# Designing a minibinder for PTS lactose/cellobiose transporter subunit IIA

This site on the Bacillaceae PTS lactose/cellobiose transporter subunit IIA mixes leucines, methionines and valines with polar and charged side chains, mostly along helices. A binder must cover the greasy surface without stranding polar groups away from water. All structures and outcomes here are computed, so experiments might show something different.

Target: MNEVEKFRLILHGGDGRSCAVEAIAAAKHGDYSLAHQKLKESTDAILMAHQTQVCLLQKETEEVMNVSFLMLLAQNNLMKTLTVKNMAAEFVELYESSELHTGIDRKIYKNV

Starting binder, 64 residues: SPERSRRAAVLVILSLRRAIFAIRLIRDIDDDDDDDDDEAEAIKESLRREAAPNLRMAARVASQ

This is the structural model for those sequences.
Amino acid sequence: MNEVEKFRLILHGGDGRSCAVEAIAAAKHGDYSLAHQKLKESTDAILMAHQTQVCLLQKETEEVMNVSFLMLLAQNNLMKTLTVKNMAAEFVELYESSELHTGIDRKIYKNV
Amino acid sequence: SPERSRRAAVLVILSLRRAIFAIRLIRDIDDDDDDDDDEAEAIKESLRREAAPNLRMAARVASQ
């Protein structure tokens, strides 16, 4: 992993937010297996970004420590990314559950 | 010293946020129903080990 990729992980959480958005899109199109795969990929990306931030903070502690605005910003962005992933998981469950309920209700209405 | 006090406050905020985030990640891993229990448990244990020192640092500064 090069320095630019490490910087992206620190500030944006890598692909965590993108994967969460892709999970919602997959669920919207009925591909719930892909939606759940994307949610897991989102969590894995968030975990990797967190571990990178922990490593960099430990390195700062071993040197003359200078806790920066960038570290606070990176931590805030990662917390927001996890929240986006958690909301995406709720949307995936909503789409999946609605399809089951709608399918059952349609059969009931047609037979009544 | 105002600068020393400001630096300590930032460290407390950062440590508390890291501990809270680690706890949220543990819950997220538990919710995934991953069948690979050994790897998931190792990751959760690492997150727990990280959270405890950060919570102790935050509590120590808050009690001052």

Each mutant is built on the best design so far and compared with it. Changes always refer to binder residues.

## Leucine 14 to phenylalanine, aspartate 34 to leucine

Our prediction is that these changes strengthen binding, and both are kept. The starting binder has no reliable docked position. Now Phe14, on its first helix, lies against target Leu57, Val67, Met71, Leu72 and Gln75, while loop residue Leu34 meets target Lys40 and Thr43. The broad ring plausibly suits that greasy patch, but neither change is tested alone.

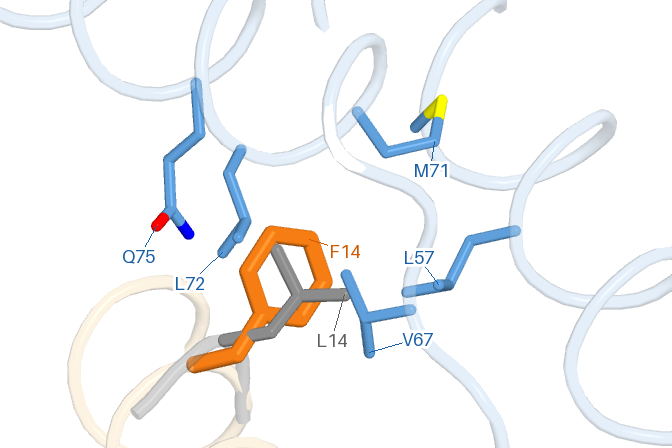
Leucine 14 to phenylalanine near target Leu57, Val67 and Leu72, with the old side chain gray, the new orange and target residues blue. These views use one predicted model apiece and draw its polar contacts as dashes; some don't hold up in repeat predictions, and the text doesn't count them.

## Arginine 18 to tyrosine, leucine 34 to aspartate

This mutant is a predicted equal of the best design so far, which stays. Tyr18 keeps arginine's hydrogen bond to target Gln53, loses the one to His50 and covers more surface, while Asp34 gives up the loop's contacts. Gains and losses may cancel.

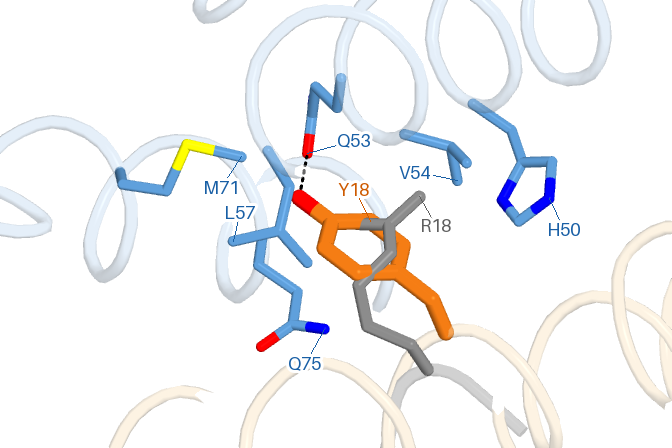
Arginine 18 to tyrosine beside target His50, Gln53 and Val54.

## Aspartate 28 to serine

Predicted affinity goes up, and the change is kept. Asp28, on the first helix, forms a salt bridge with target Lys85 and a hydrogen bond to Asn86. Ser28 instead hydrogen-bonds to target Thr43 and Lys85. A small neutral hydroxyl may fit here at a lower cost in shed water.

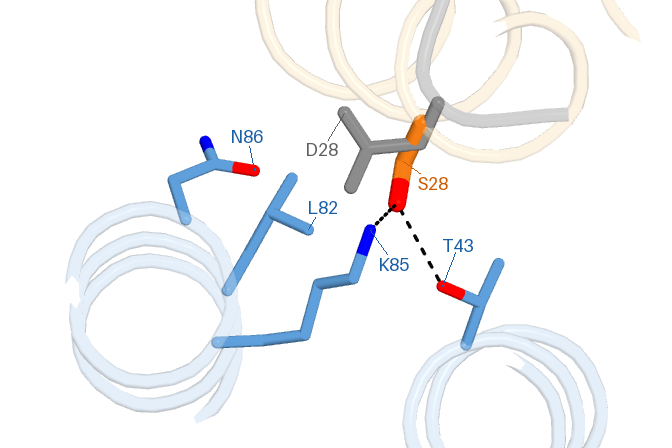
Aspartate 28 to serine beside target Thr43, Lys85 and Asn86.

## Phenylalanine 21 to asparagine

After this change, the binder is expected to bind far more loosely, so it is dropped. Phe21, midway along the first helix, nestles among target Ile46, His50, Leu78, Met79 and Leu82. With Asn21, no dependable complex emerges, probably because a short amide leaves that largely nonpolar surface uncovered.

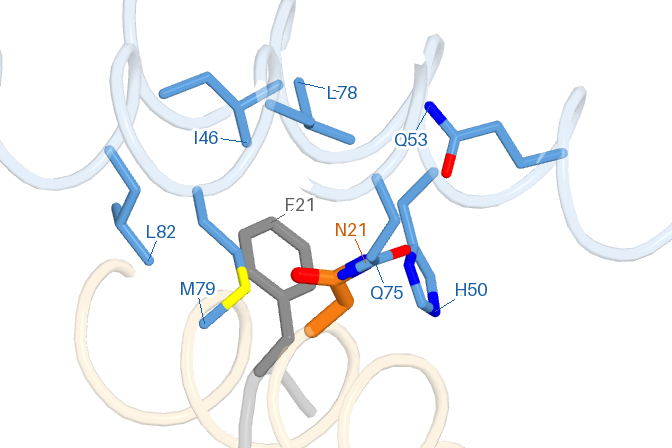
Phenylalanine 21 to asparagine, overlaid on the earlier pose near target Ile46, Leu78 and Leu82.

## Arginine 17 to phenylalanine, arginine 18 to methionine, phenylalanine 21 to asparagine

Computed binding is about unaltered, and the mutant is not adopted. Asn21 only grazes the ring's former site. Phe17 and Met18 trade the arginines' hydrogen bonds for packing, against target Gln75 and Met79 and against Gln53, Val54 and Leu57 respectively. These nonpolar neighbours may compensate for the missing ring.

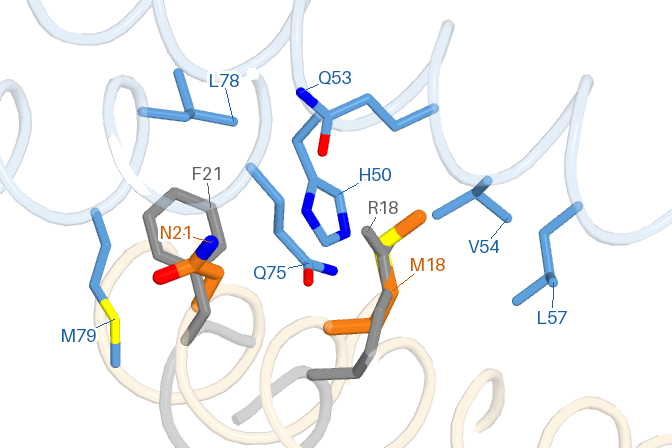
Arginine 18 to methionine and phenylalanine 21 to asparagine near target His50, Val54 and Leu78.

## Arginine 7 to aspartate, phenylalanine 21 to histidine, arginine 24 to leucine, isoleucine 43 to tyrosine

We expect these changes to weaken binding greatly, and none is kept. The binder no longer docks convincingly. A more polar ring at 21 is one suspect, but Arg24's hydrogen bond to target Thr83 and Ile43's contact with target Leu47 are also at stake.

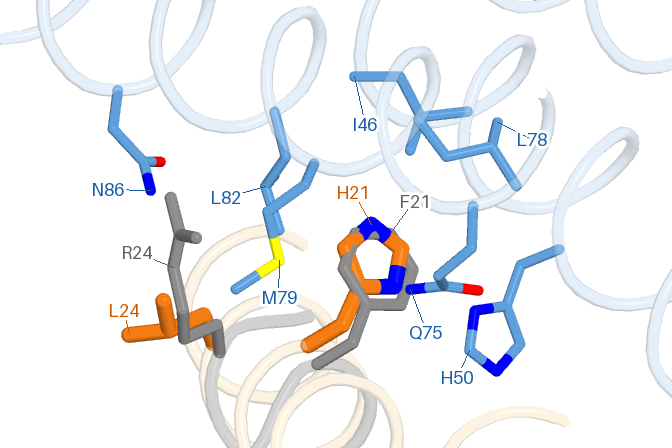
Phenylalanine 21 to histidine and arginine 24 to leucine near target Leu78, Met79 and Leu82.

## Arginine 18 to lysine, alanine 22 to leucine, aspartate 33 to asparagine, aspartate 38 to glutamate

This mutant is modelled as the stronger binder and becomes the best design so far. Leu22 reaches target His50, which alanine does not. Lys18 loses arginine's hydrogen bond to target Gln53, Asn33 brushes target Lys40, and Glu38 makes no lasting contact. The added packing may help, though credit cannot be assigned.

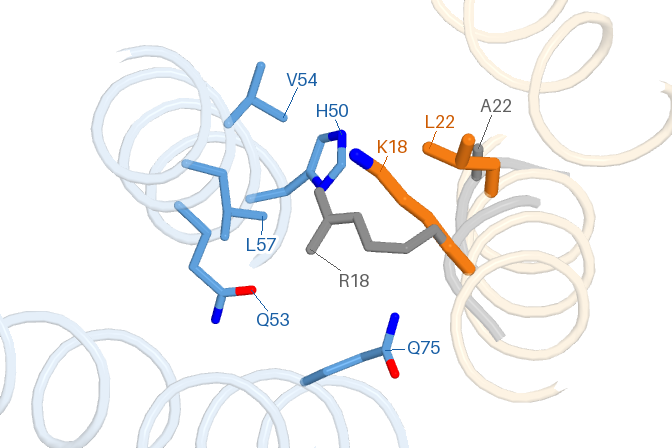
Arginine 18 to lysine and alanine 22 to leucine beside target His50 and Gln53.

## Leucine 11 to isoleucine, phenylalanine 14 to threonine, aspartate 32 to valine, glutamate 50 to histidine

Predicted affinity falls sharply, and the mutant is discarded. No trustworthy pose remains. Threonine is probably too small to replace Phe14's ring, but the changes also remove Asp32's salt bridge to target Lys85 and the glutamate that hydrogen-bonds to target His50.

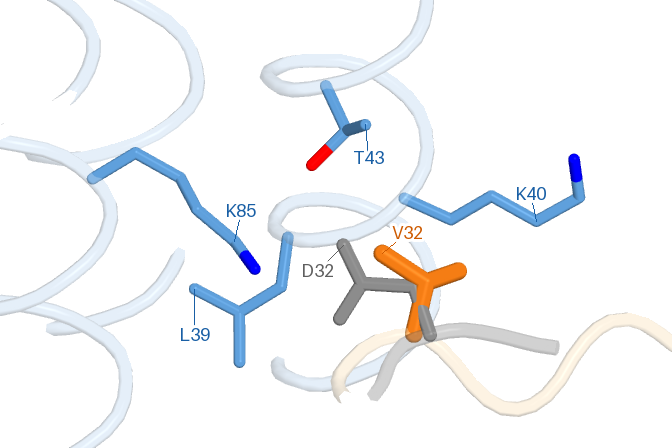
Aspartate 32 to valine, overlaid on the earlier pose near target Lys40, Thr43 and Lys85.

## Lysine 18 to arginine, asparagine 33 to tyrosine, leucine 47 to methionine, glutamate 50 to lysine

With these changes, the model suggests looser binding, so they are dropped. Tyr33 gains a hydrogen bond to target Asp44, and Arg18 makes only light contact. On the second helix, Met47 touches target Leu47 less firmly than leucine does, and Lys50 loses the bond to target His50. Those losses may outweigh the gain.

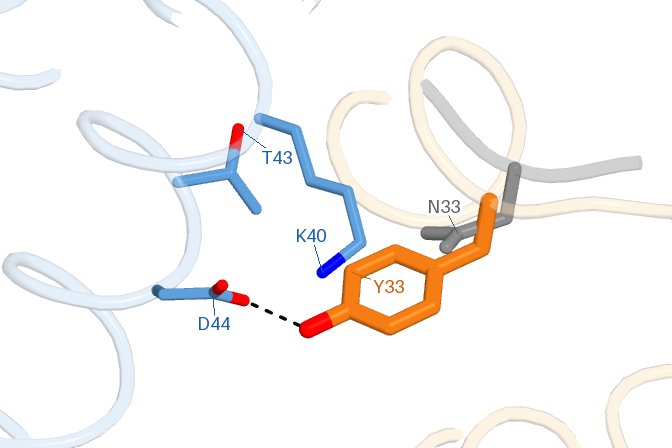
Asparagine 33 to tyrosine beside target Lys40, Thr43 and Asp44.

## Phenylalanine 14 to serine, phenylalanine 21 to tyrosine, leucine 25 to lysine, glutamate 50 to alanine

The calculation gives much weaker binding, and nothing carries forward. The binder finds no settled position. Losing the ring at 14 and putting a charge where Leu25 meets target Leu47 could each contribute, so Tyr21 cannot be judged separately.

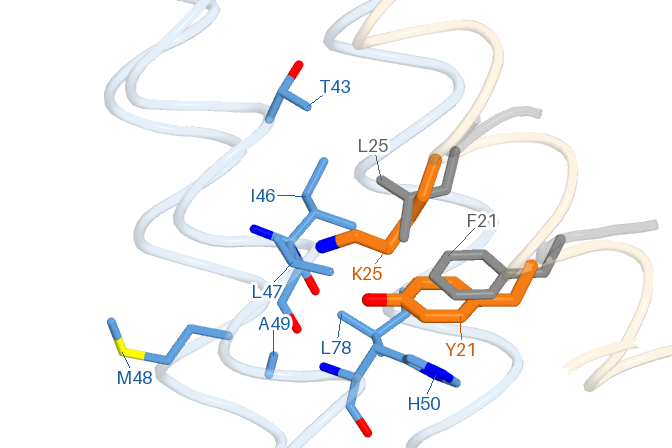
Phenylalanine 21 to tyrosine and leucine 25 to lysine, overlaid on the earlier pose near target Ile46, Leu47 and His50.

## Aspartate 32 to threonine

Our prediction is that this change leaves binding about the same, and Asp32 stays. Thr32 still rests against target Leu39 and Lys40 but lacks the bonds to Thr43 and Lys85. That salt bridge apparently adds little, perhaps because water competes for it.

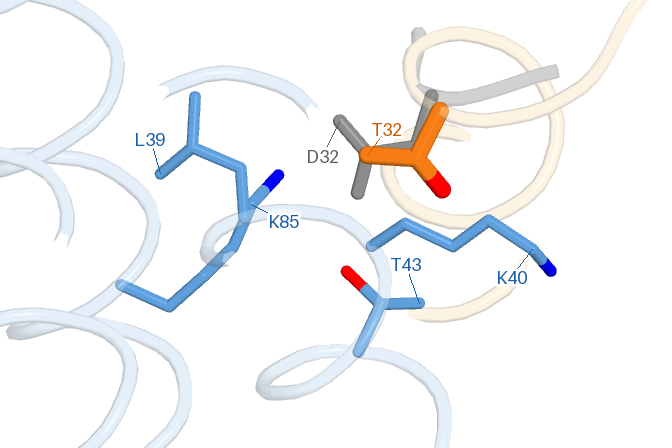
Aspartate 32 to threonine beside target Leu39, Lys40 and Lys85.

## Valine 10 to alanine, phenylalanine 14 to histidine, arginine 17 to leucine, leucine 22 to alanine

This mutant is a far weaker binder in the model and is set aside. His14 still meets target Val67 and Leu72 but not Gln75, and Ala22 cannot reach target His50. Leu17 swaps a hydrogen bond to target Asn76 for contact with Met79. Poorer nonpolar cover at 14 and 22 is a plausible cause.

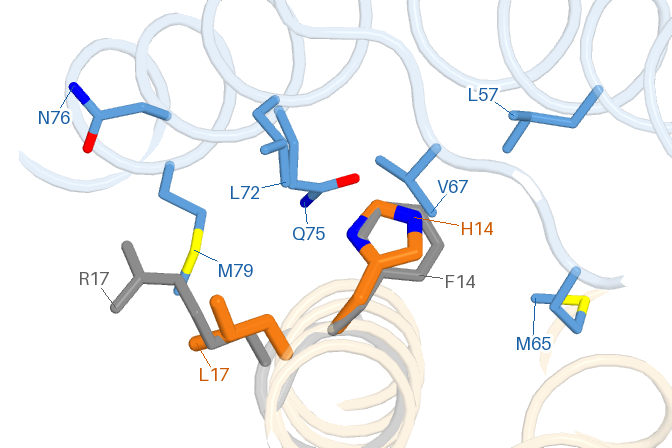
Phenylalanine 14 to histidine and arginine 17 to leucine near target Val67, Leu72 and Met79.

## Valine 12 to isoleucine, arginine 17 to alanine, arginine 24 to aspartate, alanine 42 to glutamate

Predicted affinity rises, and all the changes are kept. Ala17 gives up the bond to target Asn76, Asp24 retains contact with target Leu82 but not Met79, and Ile12 and Glu42 stay clear. Meanwhile Phe14 reaches target Met71 and Lys18 hydrogen-bonds to target His50. Shedding the bulky arginines may let the helix seat better.

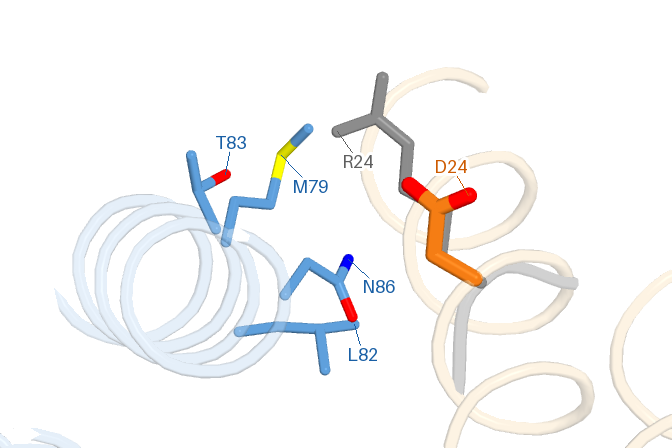
Arginine 24 to aspartate beside target Met79, Leu82 and Asn86.

## Serine 5 to arginine, leucine 34 to glycine, proline 53 to serine

After these changes, the binder is expected to bind tighter, and they carry forward. None of these positions steadily touches the target before or after, although Val10 gains contact with target Val67. The contacts do not really explain the result.

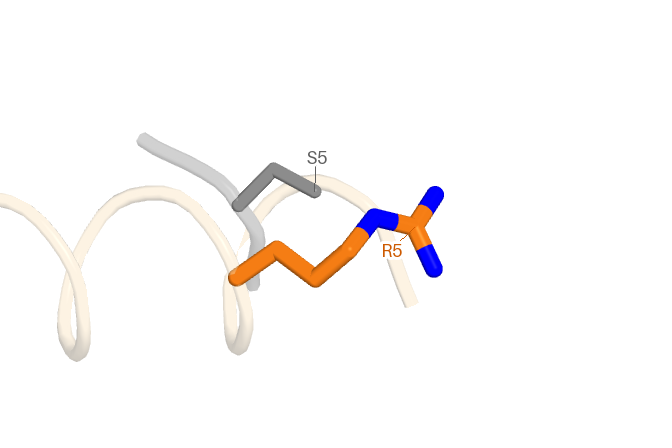
Serine 5 to arginine, with no target residue near enough to draw.

## Leucine 11 to isoleucine, phenylalanine 14 to tyrosine

Computed binding is essentially unchanged, so the best design so far stands. Tyr14 covers the same target residues as phenylalanine, suggesting that the patch tolerates a hydroxyl on the ring. Ile11 trades leucine's contact with target Met65 for a light touch on Val67.

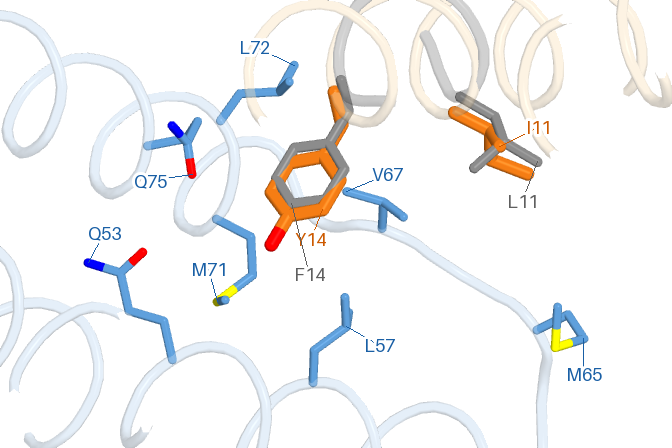
Leucine 11 to isoleucine and phenylalanine 14 to tyrosine near target Met65, Val67 and Leu72.

## Valine 10 to threonine, lysine 18 to phenylalanine, leucine 22 to valine, aspartate 24 to tryptophan

We predict that these changes weaken binding, and they are dropped. Phe18 cannot make lysine's hydrogen bonds to target His50, Gln53 and Gln75. Trp24 covers more surface but loses aspartate's bond to target Asn86, Thr10 leaves target Val67, and Val22 only skims His50. The added rings apparently fail to repay these losses.

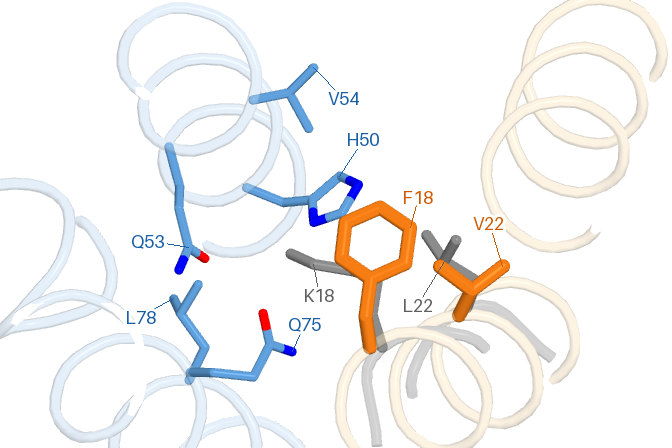
Lysine 18 to phenylalanine and leucine 22 to valine beside target His50, Gln53 and Gln75.

## The resulting design

The best design overall is the mutant that introduces Arg5, Gly34 and Ser53. It docks with confidence and is predicted to bind far better than the start.

Final binder: SPERRRRAAVLIIFSLAKAIFLIDLIRSIDDDNGDDDEEAEEIKESLRREAASNLRMAARVASQ

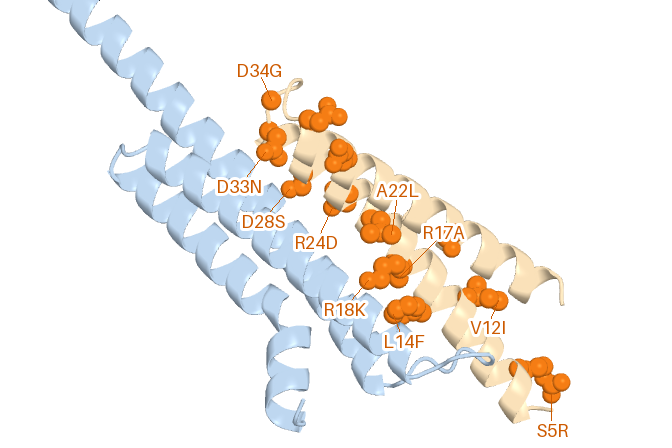
The whole complex, with the target pale blue, the binder pale orange and side chains that differ from the start as orange spheres.

## What this target wants

The predictions favor an interface carried by the binder's first helix. Position 14 suits phenylalanine or tyrosine against target Leu57, Val67, Met71 and Leu72, and position 21 suits phenylalanine against target Ile46, Leu78, Met79 and Leu82. Binder Val10, Leu22, Leu25, Ile43 and Leu47 add nonpolar cover.

The clearest polar preference is serine over aspartate at 28, beside target Thr43 and Lys85. Lys18, Asp24 and Glu50 supply hydrogen bonds in the favored design, though none is tested alone, while the salt bridge from 32 appears optional.

The predictions argue against small or strongly polar residues at 14, and against losing the ring at 21 without nearby nonpolar compensation. Extra bulk alone does not ensure a better computed result.